# A minibinder against an acidic, alanine-rich face of a MarR regulator

A single glutamate stood out in this site, with two binder arginines and two aromatic rings gathered around it. It lay on an alanine-rich helix of the target, a DNA-binding MarR family transcriptional regulator from Actinomycetes. All structures and outcomes described here were model predictions, not experimental results.

Target sequence: MAVDSEPERLGLRYLTLAYRVRKVVDKHMASSGLSLARWKVLEILDAKGSIRQKALARELGFAERSITQAVESLASDRLVERRPDPADGRAKLVTLTDEGAAALAAGTEAGAEVLQRIFGTLDRKQLASLDKLLNVIDDAAGEN

Starting minibinder, 88 residues: SIEGRIRELLSRDNERGRVAIVAYIYRRLRPRLNRAIYRLIFLFWIEAAKGPTDAAIEALEELIRIVAKAYGMSEEEVFREIVAKVES

Computed backbone of the complex, before any changes:
Amino acid sequence: MAVDSEPERLGLRYLTLAYRVRKVVDKHMASSGLSLARWKVLEILDAKGSIRQKALARELGFAERSITQAVESLASDRLVERRPDPADGRAKLVTLTDEGAAALAAGTEAGAEVLQRIFGTLDRKQLASLDKLLNVIDDAAGEN
Amino acid sequence: SIEGRIRELLSRDNERGRVAIVAYIYRRLRPRLNRAIYRLIFLFWIEAAKGPTDAAIEALEELIRIVAKAYGMSEEEVFREIVAKVES
């Protein structure tokens, strides 16, 4: 079952590399209580303020059960809080806490340090070429 | 001096207090965040967990200066807001 074509081989290599980079980022964020996935949740809350849990799920592309589990875990760690939406008591609003803001600040720097170290091995022309290629791939995948 | 009062504040070895300080600084500086400010917040965060190290105190002093300049406040006024946040 060999993947013999150059696009198929490079695609699998890309997926493997993405997984490895993500693991390194997650490891460096761990001291702030974050992973890249948890960081993304906090970043959206910081940018948008209080939002409904369903809206948060849509922003992240998460199923409702996945967002419920993520929010419960973050709330257990005091990084977010949930409360009923005063406009509709059946909906839940999710808000970033002071603990969440501190974790977000520390985790953002930790993640940036790793990405700067890894991608900073490329010069400006190489980064620009990579960005163009990533845009081509992203457009083909249907992500915009 | 502000330095001595910072040392006393950080000597409490209180995670809640450190969280309050970082949250205050982050939210005050949100419109102006850059890599240098993030690095200074992170340095404060990791050093303050060890206690009132010279590095933690110096990082917080610099962050106070940045907030003071950004908002046209004295460093004393910024420090008082930090203490109020920590004590609330």
């Amino acid at each position: 079952m060999a993947v013999d074509s150059e696009p198929e081989r490079l695609g699998l290599r890309y997926l493997t590399l993405a997984y490895r980079v993500r693991k390194v980022v997650d490891k460096h964020m761990a001291s702030s209580g974050l992973s890249l996935a948890r960081w993304k949740v906090l970043e959206i809350l910081d940018a948008k303020g209080s939002i409904r849990q369903k809206a948060l799920a849509r922003e992240l592309g998460f199923a409702e059960r996945s967002i419920t589990q993520a929010v419960e875990s973050l709330a257990s760690d005091r990084l977010v809080e949930r409360r009923p939406d005063p406009a509709d008591g059946r909906a839940k609003l999710v808000t970033l806490t002071d603990e969440g803001a501190a974790a977000l600040a520390a985790g953002t720097e930790a993640g940036a340090e790793v990405l700067q170290r890894i991608f900073g091995t490329l010069d400006r022309k190489q980064l620009a070429s990579l960005d163009k290629l990533l845009n081509v791939i992203d457009d083909a995948a249907g992500e915009n | 001096s502000i330095e001595g009062r910072i040392r006393e504040l950080l000597s409490r070895d209180n995670e809640r207090g450190r969280v309050a300080i970082v949250a205050y600084i982050y939210r005050r500086l949100r419109p102006r965040l850059n890599r240098a400010i993030y690095r200074l917040i992170f340095l404060f965060w990791i050093e303050a967990a060890k206690g009132p190290t010279d590095a933690a105190i110096e990082a917080l002093e610099e962050l106070i200066r940045i907030v003071a300049k950004a908002y046209g406040m004295s460093e004393e006024e910024v420090f008082r807001e930090i203490v109020a946040k920590v004590e609330s």

From binder helix 3, R35 and R39 formed salt bridges with that glutamate, E109, while Y38 and F42 lay against it and nearby alanines. From helix 2, Y26 and R30 engaged target D46, and V19, V22 and A23 covered target D98, E99 and A102. Binder R27 and K85 both paired with D98. Each round mutated the best design so far, called the parent sequence.

## The contacts around target E109 and D46

Round 1 changed R to Y at position 35 and R to K at position 39, giving a binder predicted to be poorer than the parent sequence. Both arginines had paired with target E109, and the variant could not be placed reliably. Weaker charge pairing was a plausible cause, though neither mutation was isolated.

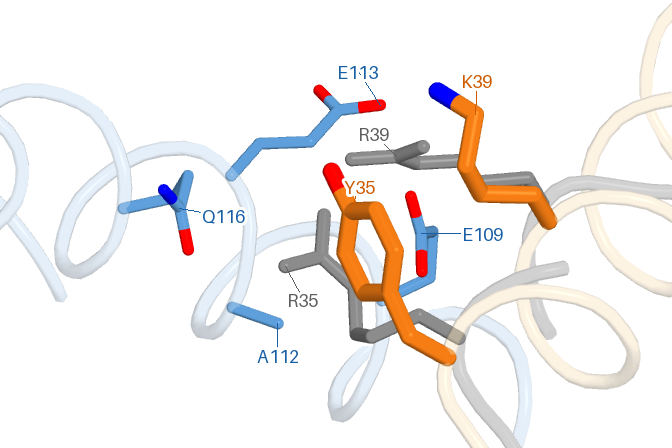
R to Y at position 35 and R to K at position 39, with old side chains gray, new ones orange, and target E109, A112, E113 and Q116 blue. Dashes in these pictures mark polar contacts in a single prediction; only those that persist from model to model count as bonds in the text.

In round 2, calculations indicated that R to K at position 30 with F to Y at position 42 strongly favored complex formation. Lysine kept the salt bridge and backbone hydrogen bond to target D46. Tyrosine kept the ring's contacts with target A106 and E109 and also reached A110. That wider coverage may have helped, but either mutation could have contributed. Both were carried forward.

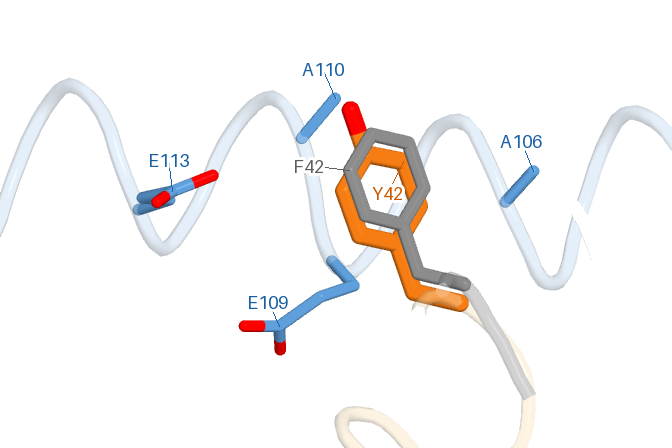
F to Y at position 42, beside target A106, E109, A110 and E113.

Round 3 examined K to R at position 30 with L to R at position 43, and the result was a predicted loss in binding. Arginine 30 still paired with target D46 but here lacked the backbone hydrogen bond. Position 43, on helix 3, had no lasting target contact before or after, so any effect there was presumably indirect.

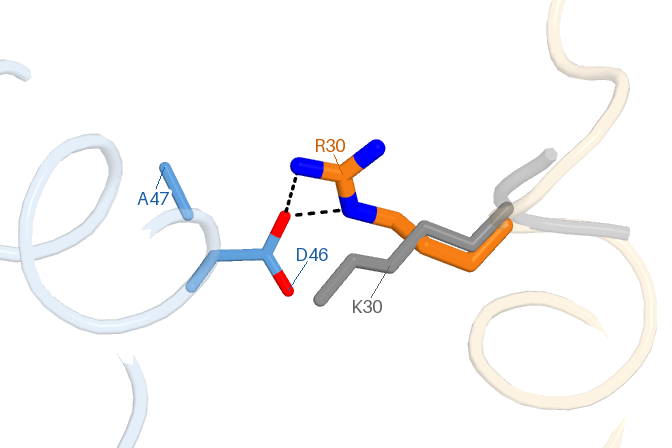
K to R at position 30, beside target D46 and A47.

## Along the target helix from D98 to A110

With A to L at position 20, in round 4, binding was expected to be stronger than the parent's. The alanine on helix 2 had made no consistent contact, whereas leucine rested against target D98. The longer side chain apparently spanned a gap, and it joined the parent sequence.

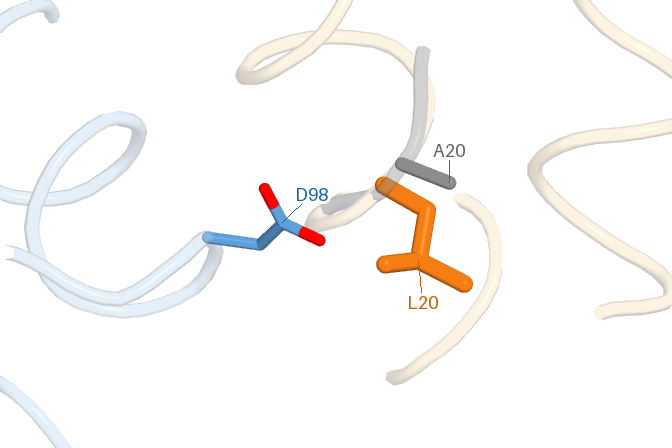
A to L at position 20, beside target D98.

Round 5 combined R to E at position 35 with Y to T at position 42, which greatly weakened predicted binding. No dependable arrangement of the complex emerged. Glutamate probably replaced attraction to target E109 with repulsion, and threonine seemed too short to cover target A106, E109 and A110 as tyrosine had.

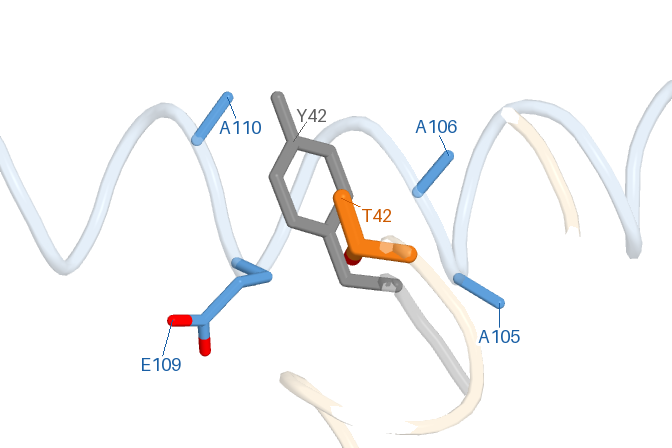
Y to T at position 42, beside target A105, A106, E109 and A110.

For V to W at position 22, in round 6, the modelled interface was far worse than the parent's. Valine had fitted against target A102, and the variant's placement was uncertain. Because alanine lets a neighboring helix approach closely, there was probably no room for an indole ring.

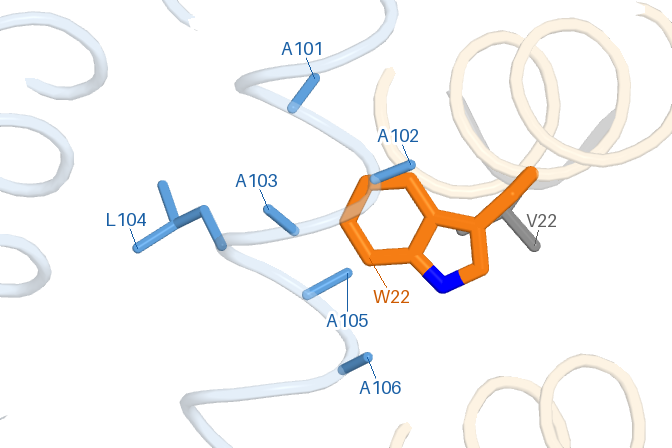
V to W at position 22, overlaid on the parent's pose beside target A101 through A106.

Round 7 changed L to I at position 20 and Y to L at position 38, giving a poorer predicted binder. Isoleucine only grazed target D98, and binder K85 lost its salt bridge to that residue. Leucine 38 still met target E109 but no longer reached T108. Thinner packing at either position could have explained the decline.

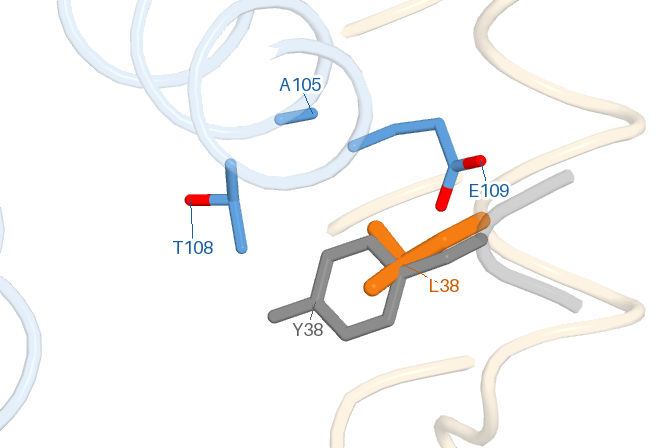
Y to L at position 38, beside target A105, T108 and E109.

In round 8, calculations indicated that Y to I at position 26 strongly disfavored complex formation. Tyrosine had hydrogen-bonded to target D46 while lying against L104 and A105, linking two target helices. The variant found no convincing pose, plausibly because isoleucine offered neither the hydroxyl nor the reach.

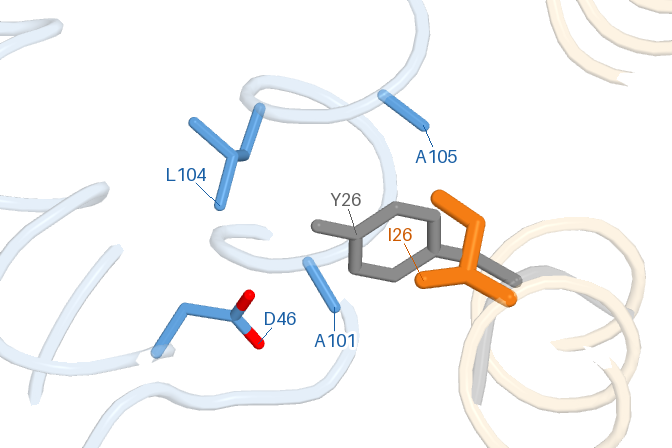
Y to I at position 26, overlaid on the parent's pose beside target D46, A101, L104 and A105.

## Outlying positions and the alanine patch

Round 9 examined D to H at position 13 with N to G at position 14, and the result was a predicted gain in binding. These positions, at the end of binder helix 1 and in the following loop, had no persistent target contact in either form, so contacts did not explain it. Removing a negative charge might have suited the acidic site, or glycine might have eased the turn. Both mutations were kept.

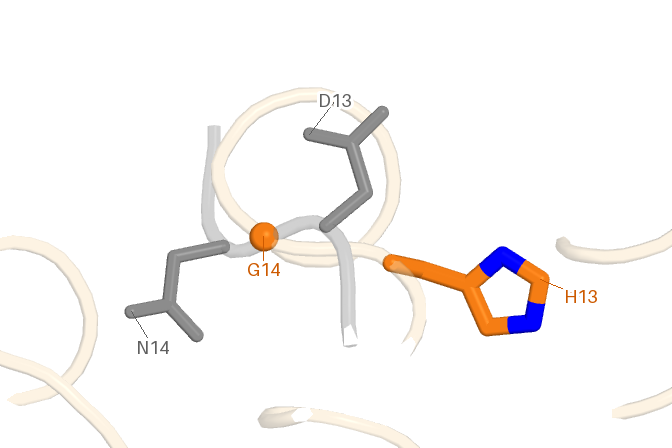
D to H at position 13 and N to G at position 14, with no target residue near enough to draw.

With V to Y at position 19 and Y to Q at position 42, in round 10, binding was expected to be much weaker. Tyrosine 19 added target A102 to valine's contact with E99, but glutamine 42 gave up target A106 and A110, retaining only E109. Binder R27 also lost hydrogen bonds to the target backbone at L96 and T97, suggesting a disturbance beyond the mutated positions.

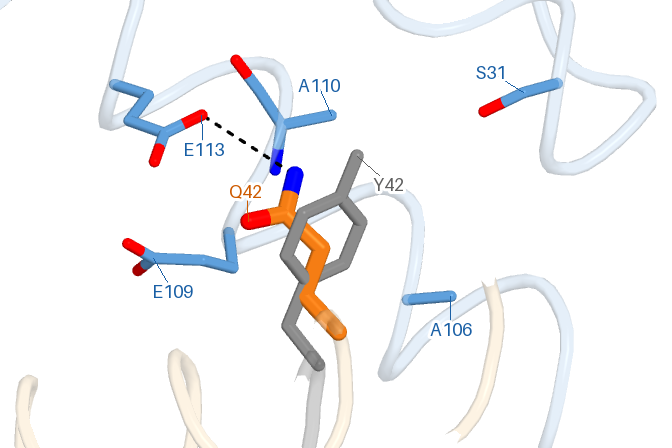
Y to Q at position 42, beside target S31, A106, E109, A110 and E113.

Round 11 changed Y to F at position 71, which left predicted binding about as it was. Neither ring on helix 4 engaged the target steadily. Binder Y42 lost its contact with target A110 at no evident cost, suggesting that this contact alone was not decisive. The parent sequence was retained.

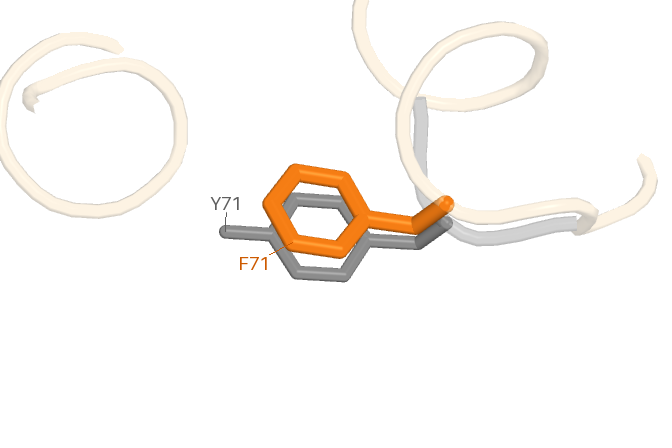
Y to F at position 71, with no target residue near enough to draw.

## Binder position 30 and the face of helix 3

For K to Y at position 30, in round 12, the computed interface was far worse than the parent's. Tyrosine still leaned on target D46 but made neither the salt bridge nor the backbone hydrogen bond. Packing alone apparently could not replace those polar interactions.

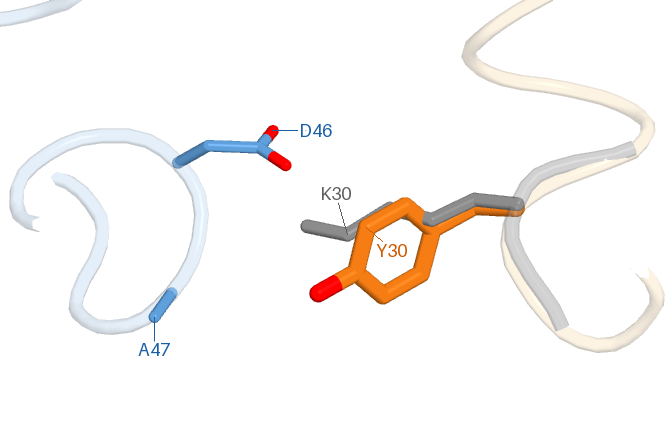
K to Y at position 30, beside target D46 and A47.

Round 13 changed R to Y at position 39 and W to V at position 45, giving a much poorer predicted binder. Tyrosine lost the salt bridge to target E109 and scarcely reached it. Tryptophan had covered target A102 and A106, whereas valine met only A106. The costs of lost charge and lost coverage could not be separated.

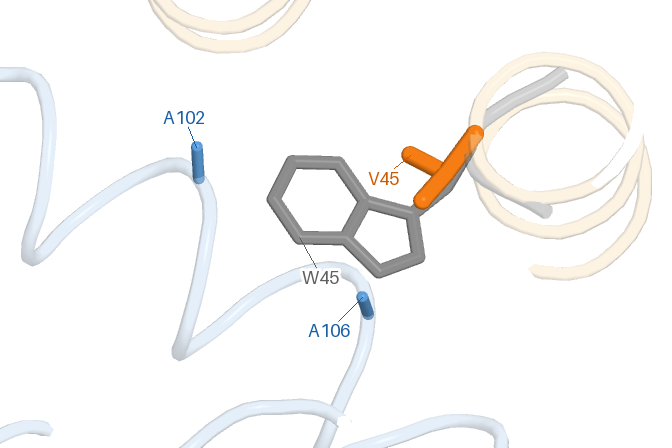
W to V at position 45, beside target A102 and A106.

In round 14, calculations indicated that K to R at position 30 with I to E at position 46 disfavored complex formation. Arginine preserved lysine's interactions with target D46. The binder's new glutamate brushed target S31, where isoleucine had made no regular contact. These contacts explained little, though extra negative charge may have been unwelcome near an acidic surface.

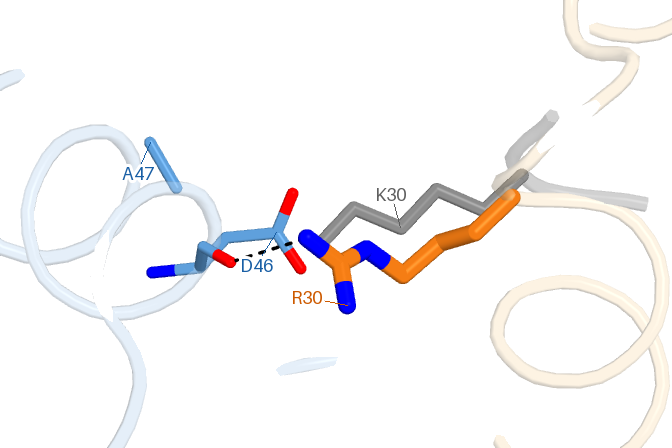
K to R at position 30, beside target D46 and A47.

Round 15 examined K to R at position 30 with Y to Q at position 42, and the result was a large predicted loss in binding. The interactions with target D46 survived, while glutamine again abandoned target A106 and A110. Together with rounds 5 and 10, this suggested a need for a ring over those alanines, although position 42 was never mutated alone.

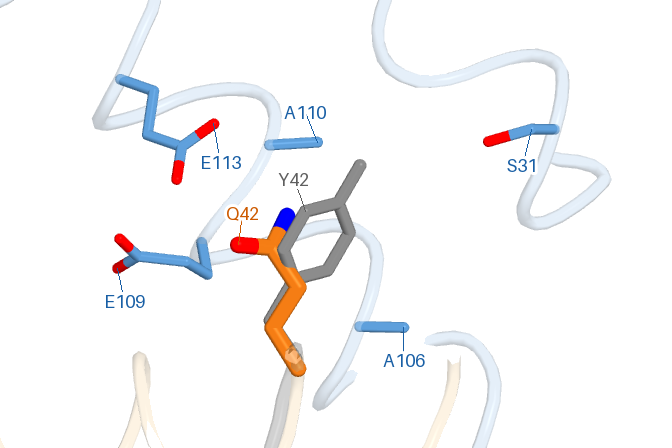
Y to Q at position 42, beside target S31, A106, E109, A110 and E113.

With R to L at position 39, in round 16, binding was expected to be far weaker than the parent's. Leucine still touched target E109 but could not form a salt bridge, and binder Y42 slipped off target A110. This single mutation gave the clearest sign that pairing with E109 mattered.

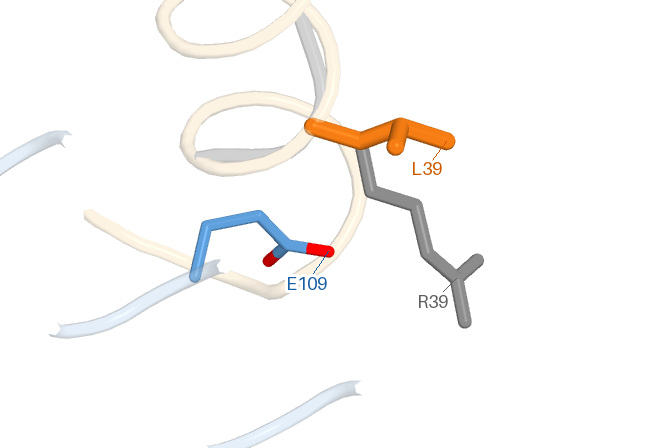
R to L at position 39, beside target E109.

Round 17 combined Y to E at position 38 with R to S at position 39, which sharply weakened predicted binding. A ring lying on target T108 and E109 gave way to a negative charge close to E109, while serine hardly reached that glutamate. Binder Y42 also lost target A110. Repulsion probably compounded the missing salt bridge.

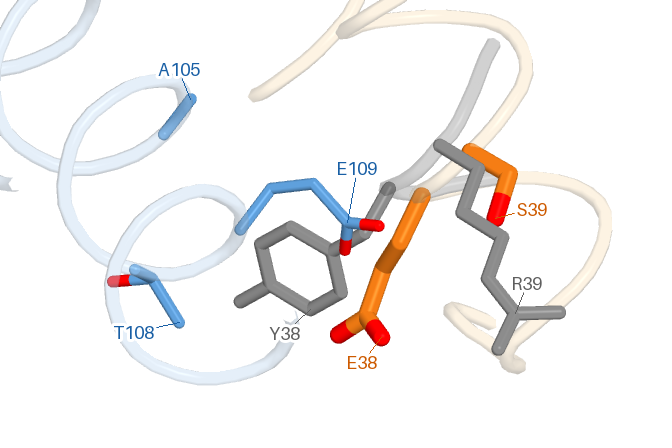
Y to E at position 38 and R to S at position 39, beside target A105, T108 and E109.

## The whole interface

The best design was the parent sequence established in round 9, carrying H13, G14, L20, K30 and Y42. It was predicted to bind far better than the start, with a confidently modelled interface.

Final sequence: SIEGRIRELLSRHGERGRVLIVAYIYRRLKPRLNRAIYRLIYLFWIEAAKGPTDAAIEALEELIRIVAKAYGMSEEEVFREIVAKVES

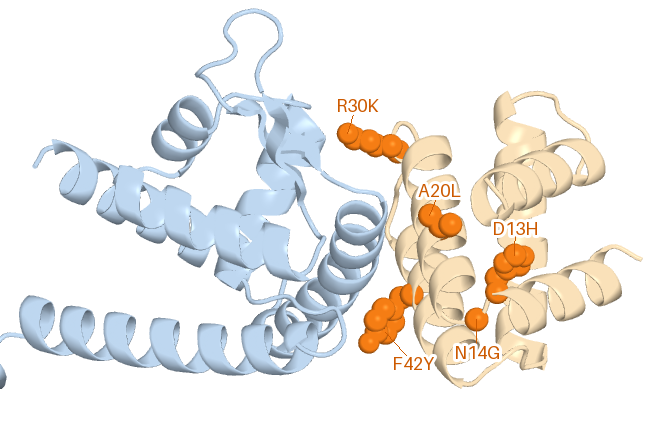
The final complex, with the target pale blue, the binder pale orange and side chains that differ from the start as orange spheres.

The predictions favored positive side chains opposite three target acids: binder K30 at D46, R27 and K85 at D98, and R35 and R39 at E109. Single mutations supported this at positions 30 and 39, whereas 27 and 85 were never varied. Lysine's apparent advantage over arginine at 30 was never isolated.

Between those charges, the models favored binder tyrosines at 26 and 38, aromatic rings at 42 and 45 over the target's alanines, compact valine at 22, and leucine at 20. The evidence for 38, 42 and 45 came only from paired mutations, as did that for H13 and G14 outside the interface. The predictions argued against bulk at 22, removing the contacting rings, neutral residues at 30 or 39, and acidic side chains facing target E109.